The target is a CheW-like domain-containing protein from Gammaproteobacteria.

Target sequence: MSKVPSEIRGVLLPLQTGQLLLPNATVTEVVGYTPPESRNEDAPAWLLGTFSWRQQGVPLVSFETIAGSAIEPPEHRARIAICNTLNGNPDRPYIGILLKAIPHLVRVTRDTVAPIEQDEDAGSMVVEEVMISGQKAWIPDLDALDMALGDVLE

Starting minibinder sequence: PLYLFSEEDKEAFGYGFLKIFQRLIDQGLIDEDNIEEYIAYKRVNFNDLDEEEKEEFLRDYEENF

Computed backbone of the complex, before any changes:
């Protein structure tokens, strides 16, 4: 049984109003933003549409819009992080998260990360907040995100 | 529950971060993870980056690898 390594390779996913922290292996690929190929006009604003990636339909979401923030339209530097949902759901093995810019690699160690008290109004899509190398980041609840997508798409 | 981690680990890294890390281990995604972590960055088309983005990308790579 493996123990926690002395460091975990993480990635900071920049949003327009904050950032997410994930272990790097959660993100399968980062691609350039293009408008999604299809969008249900009755869908919530945070579901930007569905696009094709490796011959799979992948929903594209704005994480911070789910959490209650407004965003500006994506700009030239915008990217999509294609994240594994890690929950065994065959309907949505991947979710695309809109990024403001390219991600940043970070080393996650006992000296660089610390959980911090989360505002109760942080929303149901954030498991916790952390400080990472002097910056605040959210740990997303990938299960809650997948469930919110299921409620809309099914 | 987080069966791979002590209470000290949870206090240090946070429950949410370790939960995701445990799922990566359980699904076999992490034993190859140094290579897979780099592959995620290789999927960024370097030619689409502006000069500032290229500098940031290379700095991140140098500092972490």
């Amino acid at each position: 049984m493996s123990k926690v390594p002395s460091e975990i390779r993480g990635v900071l996913l920049p949003l327009q109003t904050g950032q997410l922290l994930l272990p790097n292996a959660t993100v399968t690929e980062v691609v350039g933003y293009t408008p999604p190929e299809s969008r249900n006009e009755d869908a919530p604003a945070w579901l930007l549409g569905t696009f094709s990636w490796r011959q799979q339909g992948v929903p594209l979401v704005s994480f911070e819009t789910i959490a209650g923030s407004a965003i500006e339209p994506p700009e030239h530097r915008a990217r999509i992080a294609i994240c594994n949902t890690l929950n065994g759901n065959p309907d949505r093995p991947y979710i695309g998260i809109l990024l403001k810019a390219i991600p940043h690699l970070v080393r996650v160690t006992r000296d660089t990360v610390a959980p911090i008290e989360q505002d109760e109004d942080a929303g149901s899509m954030v498991v916790e907040e952390v400080m990472i190398s002097g910056q605040k980041a959210w740990i997303p609840d990938l299960d809650a995100l997948d469930m919110a997508l299921g409620d809309v798409l099914e | 529950p987080l069966y791979l981690f002590s209470e000290e680990d949870k206090e240090a890294f946070g429950y949410g971060f370790l939960k995701i890390f445990q799922r990566l281990i359980d699904q076999g995604l992490i034993d190859e993870d140094n290579i897979e972590e780099y592959i995620a960055y290789k999927r960024v088309n370097f030619n689409d980056l502006d000069e500032e983005e290229k500098e940031e990308f290379l700095r991140d790579y140098e500092e972490n690898f």

All structures and changes in binding described here are computed predictions, not measurements.

## Candidate 1

What does p.Gln27Arg/p.Tyr41Pro do to the starting design, our initial template? Predicted binding is essentially unchanged, so the template stays. Binder Arg27 shifts the glutamine's hydrogen bond from the backbone of target Leu86 to Thr85 and reaches Gly88. Binder Pro41, however, gives up the tyrosine's packing against target Pro103 and Leu105, so gains and losses may cancel.

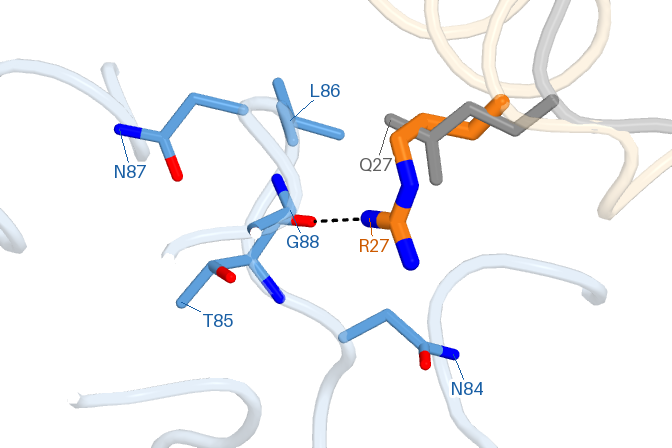
Binder p.Gln27Arg beside target Thr85, Leu86 and Gly88, with the old side chain gray, the new one orange and target residues blue. In every panel, a dashed line is a polar contact in that particular model; the description keeps to bonds found in a majority of the models.

## Candidate 2

How does that arginine fare in different company, as p.Gln27Arg/p.Tyr38Gln/p.Lys42Pro? Predicted binding is stronger, and this becomes the template. Binder Arg27 behaves as before, while Gln38 loses the tyrosine's contact with target Arg9. Where binder Lys42 had no lasting partner, Pro42 rests against target Val11 and Val27. That nonpolar match plausibly helps, though its contribution is not isolated.

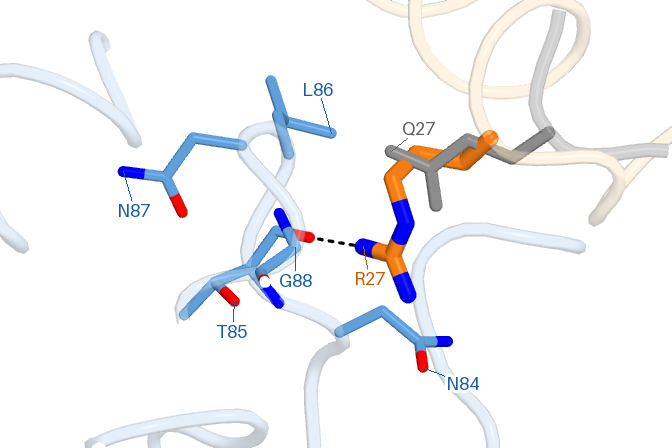
Binder p.Gln27Arg along the target stretch from Asn84 to Gly88.

## Candidate 3

What if one side chain grows and another shortens, with p.Leu18Trp/p.Glu56Asp? The pair is computed to be unfavorable and is dropped. Binder Trp18 meets target Val4 and Ile8, where leucine only grazed Ile8, but binder Asp56 no longer reaches target His104. Binder Phe13 also loses target Val108 and Val113, suggesting that the bulky indole disturbs neighboring packing.

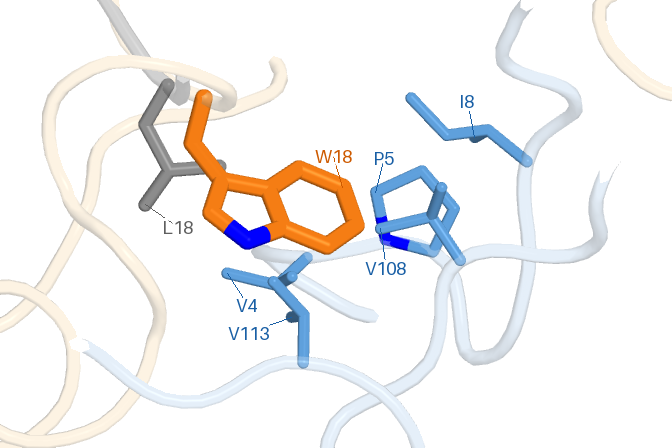
Binder p.Leu18Trp near target Val4, Ile8, Val108 and Val113.

## Candidate 4

What comes of adding a hydroxyl and a ring through p.Phe17Tyr/p.Ile39Phe? The result is computed to be favorable, and both substitutions enter the template. Binder Tyr17 keeps the phenylalanine's hydrophobic surroundings, target Ile8, Leu21, Leu22, Pro23, Val108 and Ile139, and adds hydrogen bonds to the backbone of Ile8 and Arg9. Such partners can repay the cost of burying a hydroxyl. Binder Phe39 also lies against target Arg9, which isoleucine scarcely reached, so either substitution could contribute.

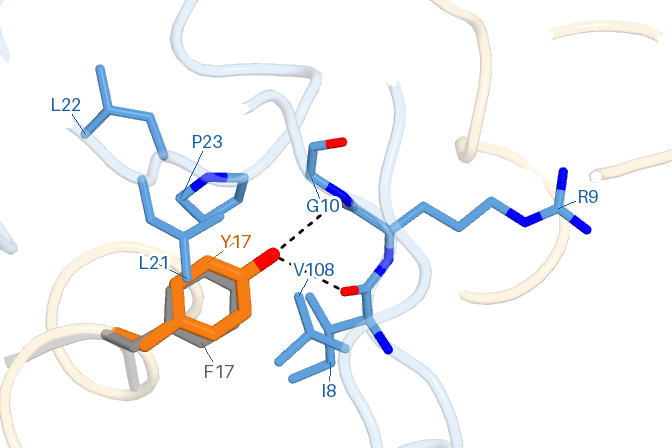
Binder p.Phe17Tyr among target Ile8, Arg9, Leu21, Pro23 and Val108.

## Candidate 5

Where does p.Tyr17Phe/p.Phe39Leu/p.Pro42Phe lead? It leads to weaker predicted binding, leaving the template in place. Binder Phe42 spreads over target Val27 through Val30, Pro103 and Leu105, a wider surface than proline covered. Yet binder Phe17 lacks the hydroxyl that bonded to target Ile8 and Arg9, and binder Leu39 loses target Arg9 and Asn24. Broader packing apparently cannot make up for these losses.

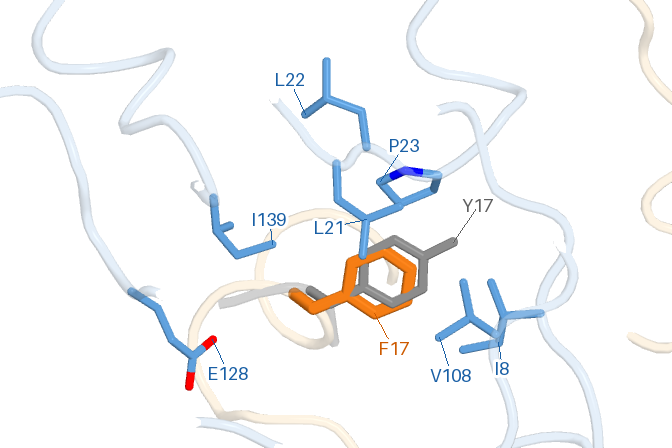
Binder p.Tyr17Phe amid target Ile8, Leu21, Pro23, Glu128 and Ile139.

## Candidate 6

What should we expect from p.Tyr41Pro/p.Phe57Tyr? Predicted binding strengthens, and both are carried forward. Binder Pro41 retains the tyrosine's contact with target Leu105, while binder Tyr57 keeps target Ile102 and adds Leu105. Proline might also steady the binder loop, but it was part of a neutral pair in candidate 1, so it cannot simply take the credit.

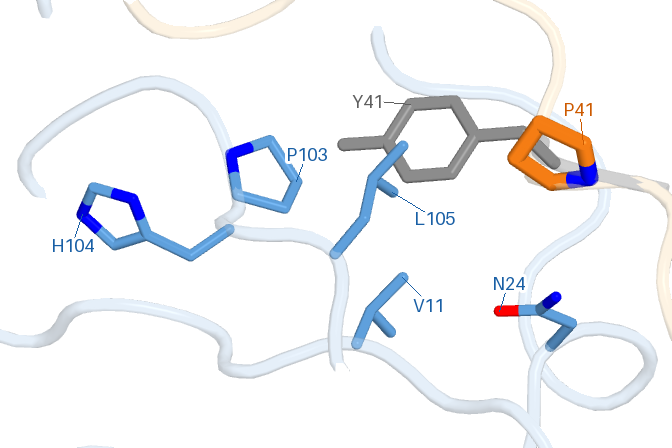
Binder p.Tyr41Pro near target Asn24, Pro103 and Leu105.

## Candidate 7

How does the interface respond to p.Phe39Ile/p.Glu52Asp? Predicted binding is weaker, so neither is kept. Binder Ile39 holds its backbone hydrogen bond to target Asn24 but loses the ring's contacts with Glu7 and Arg9. Binder Asp52, a carbon shorter than glutamate, gives up the salt bridge to target Arg77. Reach may matter at both sites.

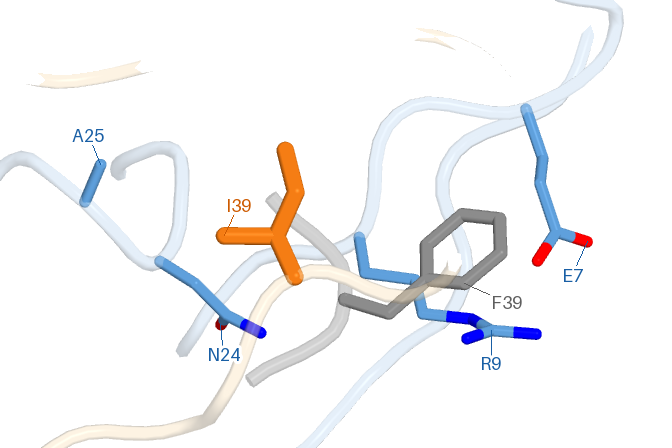
Binder p.Phe39Ile beside target Glu7, Arg9 and Asn24.

## Candidate 8

What about p.Phe21Met/p.Glu63Ala? This candidate is computed to be unfavorable, and the template stands. Binder Met21 stays on target Ile8 but exchanges Pro5 for Pro23, while binder position 63 only brushes target Arg107 either way. Binder Tyr17 and Gln38 lose hydrogen bonds to the target backbone between Glu7 and Arg9, hinting that the ring of binder Phe21 supports that arrangement.

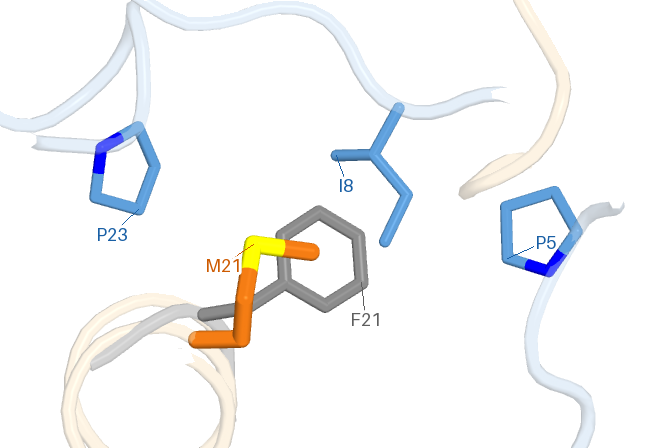
Binder p.Phe21Met with target Pro5, Ile8 and Pro23.

## Candidate 9

What happens when p.Phe39Gly/p.Phe65Tyr removes one ring and puts a hydroxyl on another? Predicted binding hardly moves, and the template is retained. Binder Gly39 forfeits packing against target Glu7 and Arg9. Binder Tyr65 keeps the phenylalanine's contact with target Arg9 while adding Leu105 and a hydrogen bond to Asn24. A loss at one site may be hiding a gain at the other.

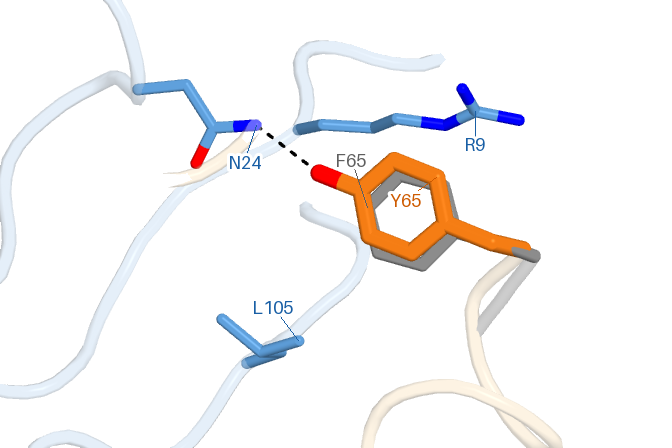
Binder p.Phe65Tyr beside target Arg9, Asn24 and Leu105.

## Candidate 10

Do the new hydroxyls of p.Phe13Tyr/p.Ala40Thr make a difference? They are computed to be about neutral and are not adopted. Binder Tyr13 gains a hydrogen bond to the backbone of target Ser6 but loses contact with Ile8, perhaps an even trade. Binder Thr40 simply repeats alanine's backbone hydrogen bond to target Asn24.

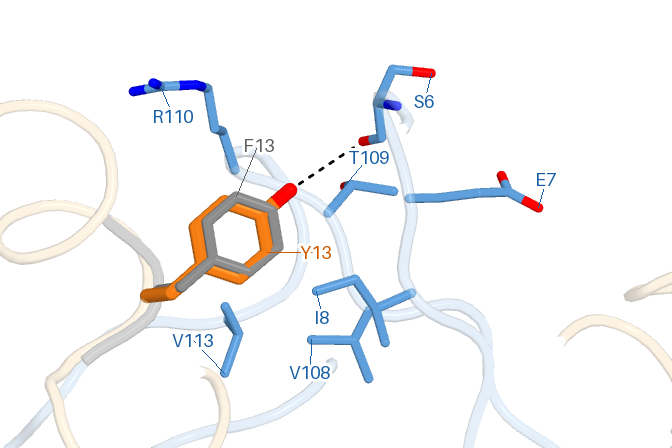
Binder p.Phe13Tyr near target Ser6, Ile8, Val108, Arg110 and Val113.

## Candidate 11

How do the aromatic substitutions p.Tyr17Trp/p.Arg43Tyr fare? Predicted binding is far weaker, and both are discarded. Binder Trp17 occupies much the same hydrophobic site, but loses target Ile139 and the hydrogen bonds to Ile8 and Arg9. Binder Tyr43 preserves backbone pairing with target Thr28 and Val30 but cannot form arginine's salt bridge to Glu29. Binder Gln38 also loses its bonds to the target backbone, so the damage probably has several sources.

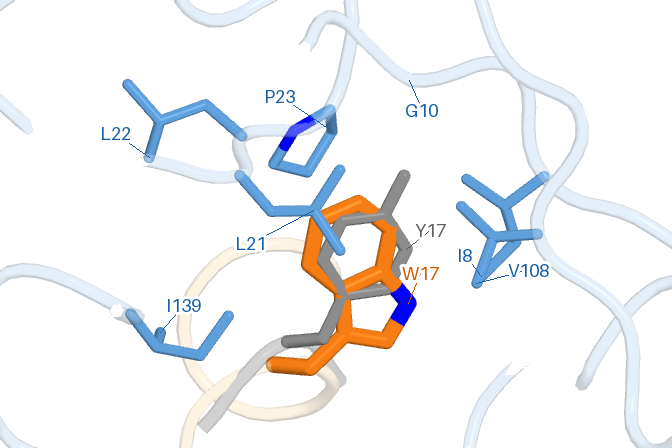
Binder p.Tyr17Trp among target Ile8, Leu21, Pro23, Val108 and Ile139.

## Candidate 12

Does reshaping nonpolar side chains with p.Leu4Phe/p.Ile20Val shift the balance? Predicted binding stays about level, and the template is unaltered. Binder Phe4 touches target Met1, where leucine only skimmed nearby residues. Binder Val20 keeps target Pro23 and Leu86 and adds Leu22, while binder Phe13 loses target Val113. These rearrangements seem to amount to little.

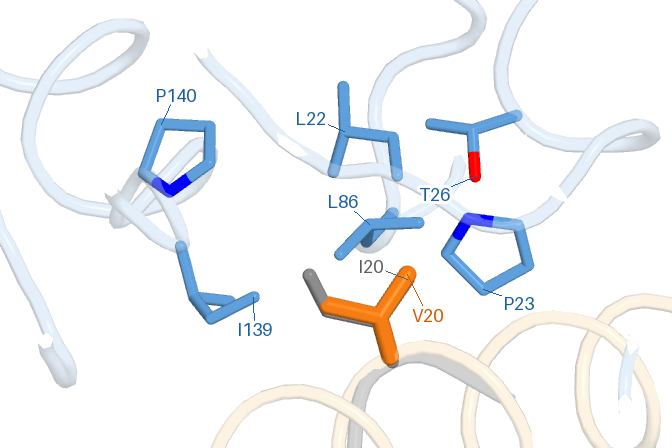
Binder p.Ile20Val near target Leu22, Pro23 and Leu86.

## Candidate 13

What if the terminal tyrosine returns in p.Val44Ile/p.Phe65Tyr? The combination is computed to be favorable and becomes the template. Binder Ile44 settles against target Val30 and Ile102, where valine made only a glancing contact with Val30. Binder Tyr65 again adds target Leu105 and a hydrogen bond to Asn24, now with binder Phe39 intact. This fits the trade suggested for candidate 9, although the isoleucine could also explain the gain.

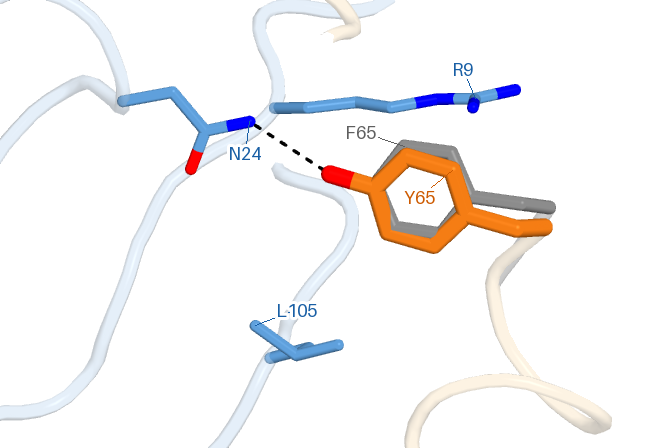
Binder p.Phe65Tyr with target Arg9, Asn24 and Leu105.

## Candidate 14

What follows from p.Ala12Leu/p.Tyr57Asp/p.Tyr65Glu? Predicted binding weakens, so the template holds. Binder Leu12 touches target Arg110 just as alanine did. Binder Asp57 leaves target Leu105 for Ile102 and a salt bridge with Arg77, but binder Asp50 and Glu52 lose their own bridges to that arginine. Binder Glu65 keeps none of the tyrosine's contacts. The added acids appear to sacrifice aromatic packing while merely displacing existing charge pairs.

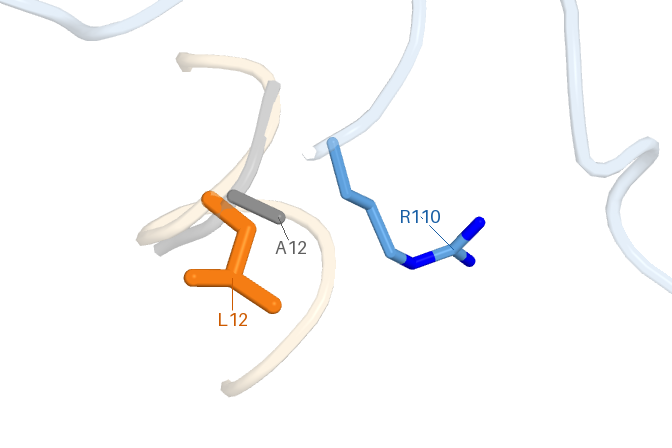
Binder p.Ala12Leu beside target Arg110.

## Candidate 15

How do a large ring and a charge reversal, p.Ile20Trp/p.Glu53Arg, play out? Together they are computed to be unfavorable and are set aside. Binder Trp20 extends isoleucine's contacts to target Leu22 and Asp141 through Asp143, and hydrogen-bonds to the Pro140 backbone. Binder Arg53, though, loses the salt bridge to target Arg79 and brings positive charge near Arg77, which also parts from binder Glu52. The electrostatic cost plausibly outweighs the added packing.

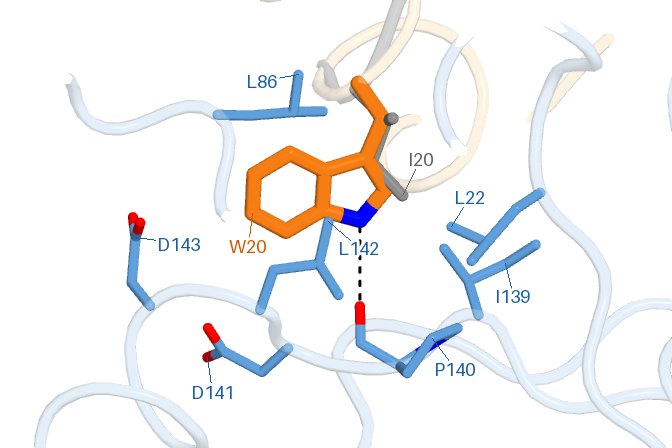
Binder p.Ile20Trp near target Leu22, Leu86 and Pro140 through Asp143.

## Candidate 16

What is the effect of p.Lys10Val/p.Ala40Ile? Predicted binding is stronger, and the template takes on both. Binder position 10 has no persistent target contact before or after, and binder Ile40 makes the same backbone hydrogen bond to target Asn24 as alanine. Binder Asn64 regains a backbone hydrogen bond to target Arg9, but contacts at the substituted positions do not explain the result.

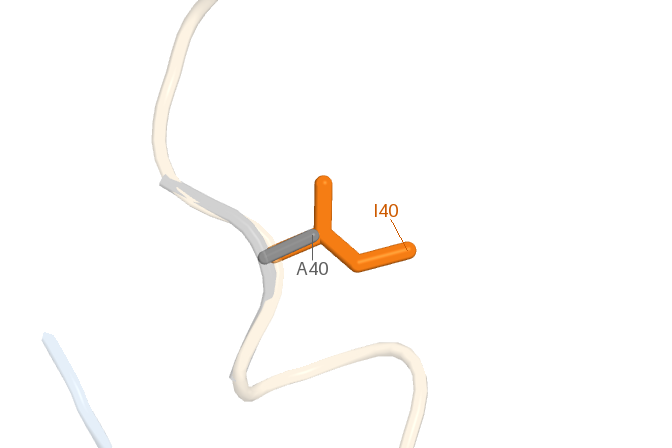
Binder p.Ala40Ile, with no target residue close enough to be drawn.

## Candidate 17

Where does p.Leu29His/p.Glu63Ile take us? Predicted binding is much the same, and neither substitution is retained. Binder His29 leans on target Asn84 as leucine did, and binder position 63 remains at the fringe of target Arg107. Binder Ile20 and Arg27 lose some contacts with the target loop around Leu86, at no evident net cost.

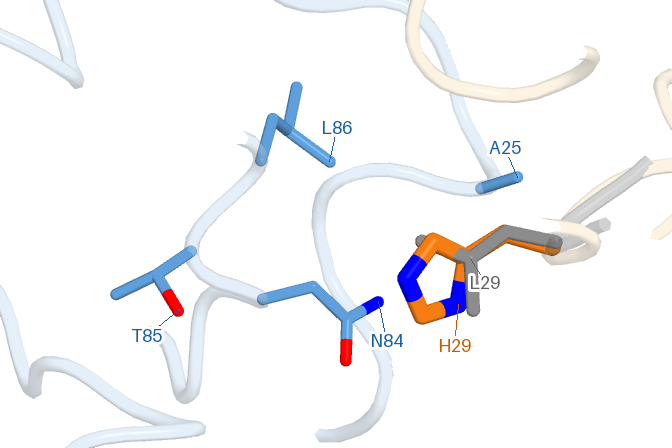
Binder p.Leu29His near target Ala25, Asn84 and Leu86.

## The resulting design

Candidate 16 is the best overall, with far stronger predicted binding than the start. It carries p.Lys10Val/p.Phe17Tyr/p.Gln27Arg/p.Tyr38Gln/p.Ile39Phe/p.Ala40Ile/p.Tyr41Pro/p.Lys42Pro/p.Val44Ile/p.Phe57Tyr/p.Phe65Tyr.

Final sequence: PLYLFSEEDVEAFGYGYLKIFQRLIDRGLIDEDNIEEQFIPPRINFNDLDEEEKEEYLRDYEENY

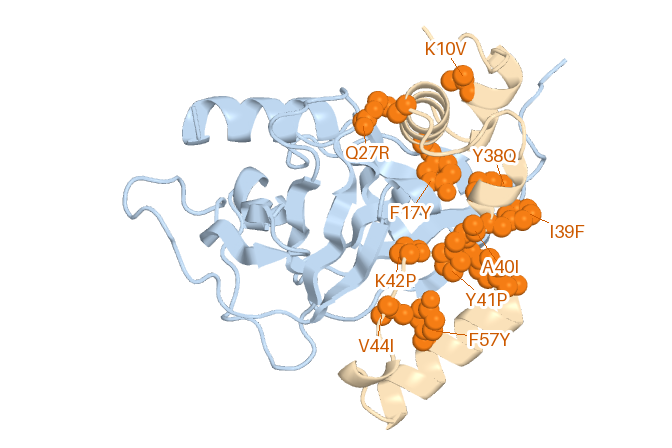
The final complex, with the target pale blue, the binder pale orange and side chains that differ from the start as orange spheres.

So what does this target want from a binder? Since substitutions always came in groups, individual preferences are inferences. The predictions favor tyrosine at binder position 17, filling a hydrophobic site while bonding to the backbone of target Ile8 and Arg9. Around it, binder Phe13, Ile20, Phe21 and Leu24 supply nonpolar packing, and binder Arg23 and Arg27 hold the target loop around Leu86.

Farther along the binder, the predictions favor polar Gln38 and aromatic Phe39 against target Glu7 and Arg9, with nonpolar binder Pro42 and Ile44 flanking Arg43, which pairs with target Glu29. They also favor acids at binder positions 50, 52 and 53, facing target Arg77 and Arg79, and tyrosines at binder positions 57 and 65 against target Leu105.

The binder changes to avoid are those that accompany weaker predicted binding: tryptophan at 17 or 18, loss of the rings at 21, 39, 57 or 65, loss of the positive charge at 43, shortened acids at 52 or 56, and a positive charge at 53, beside the target's arginines.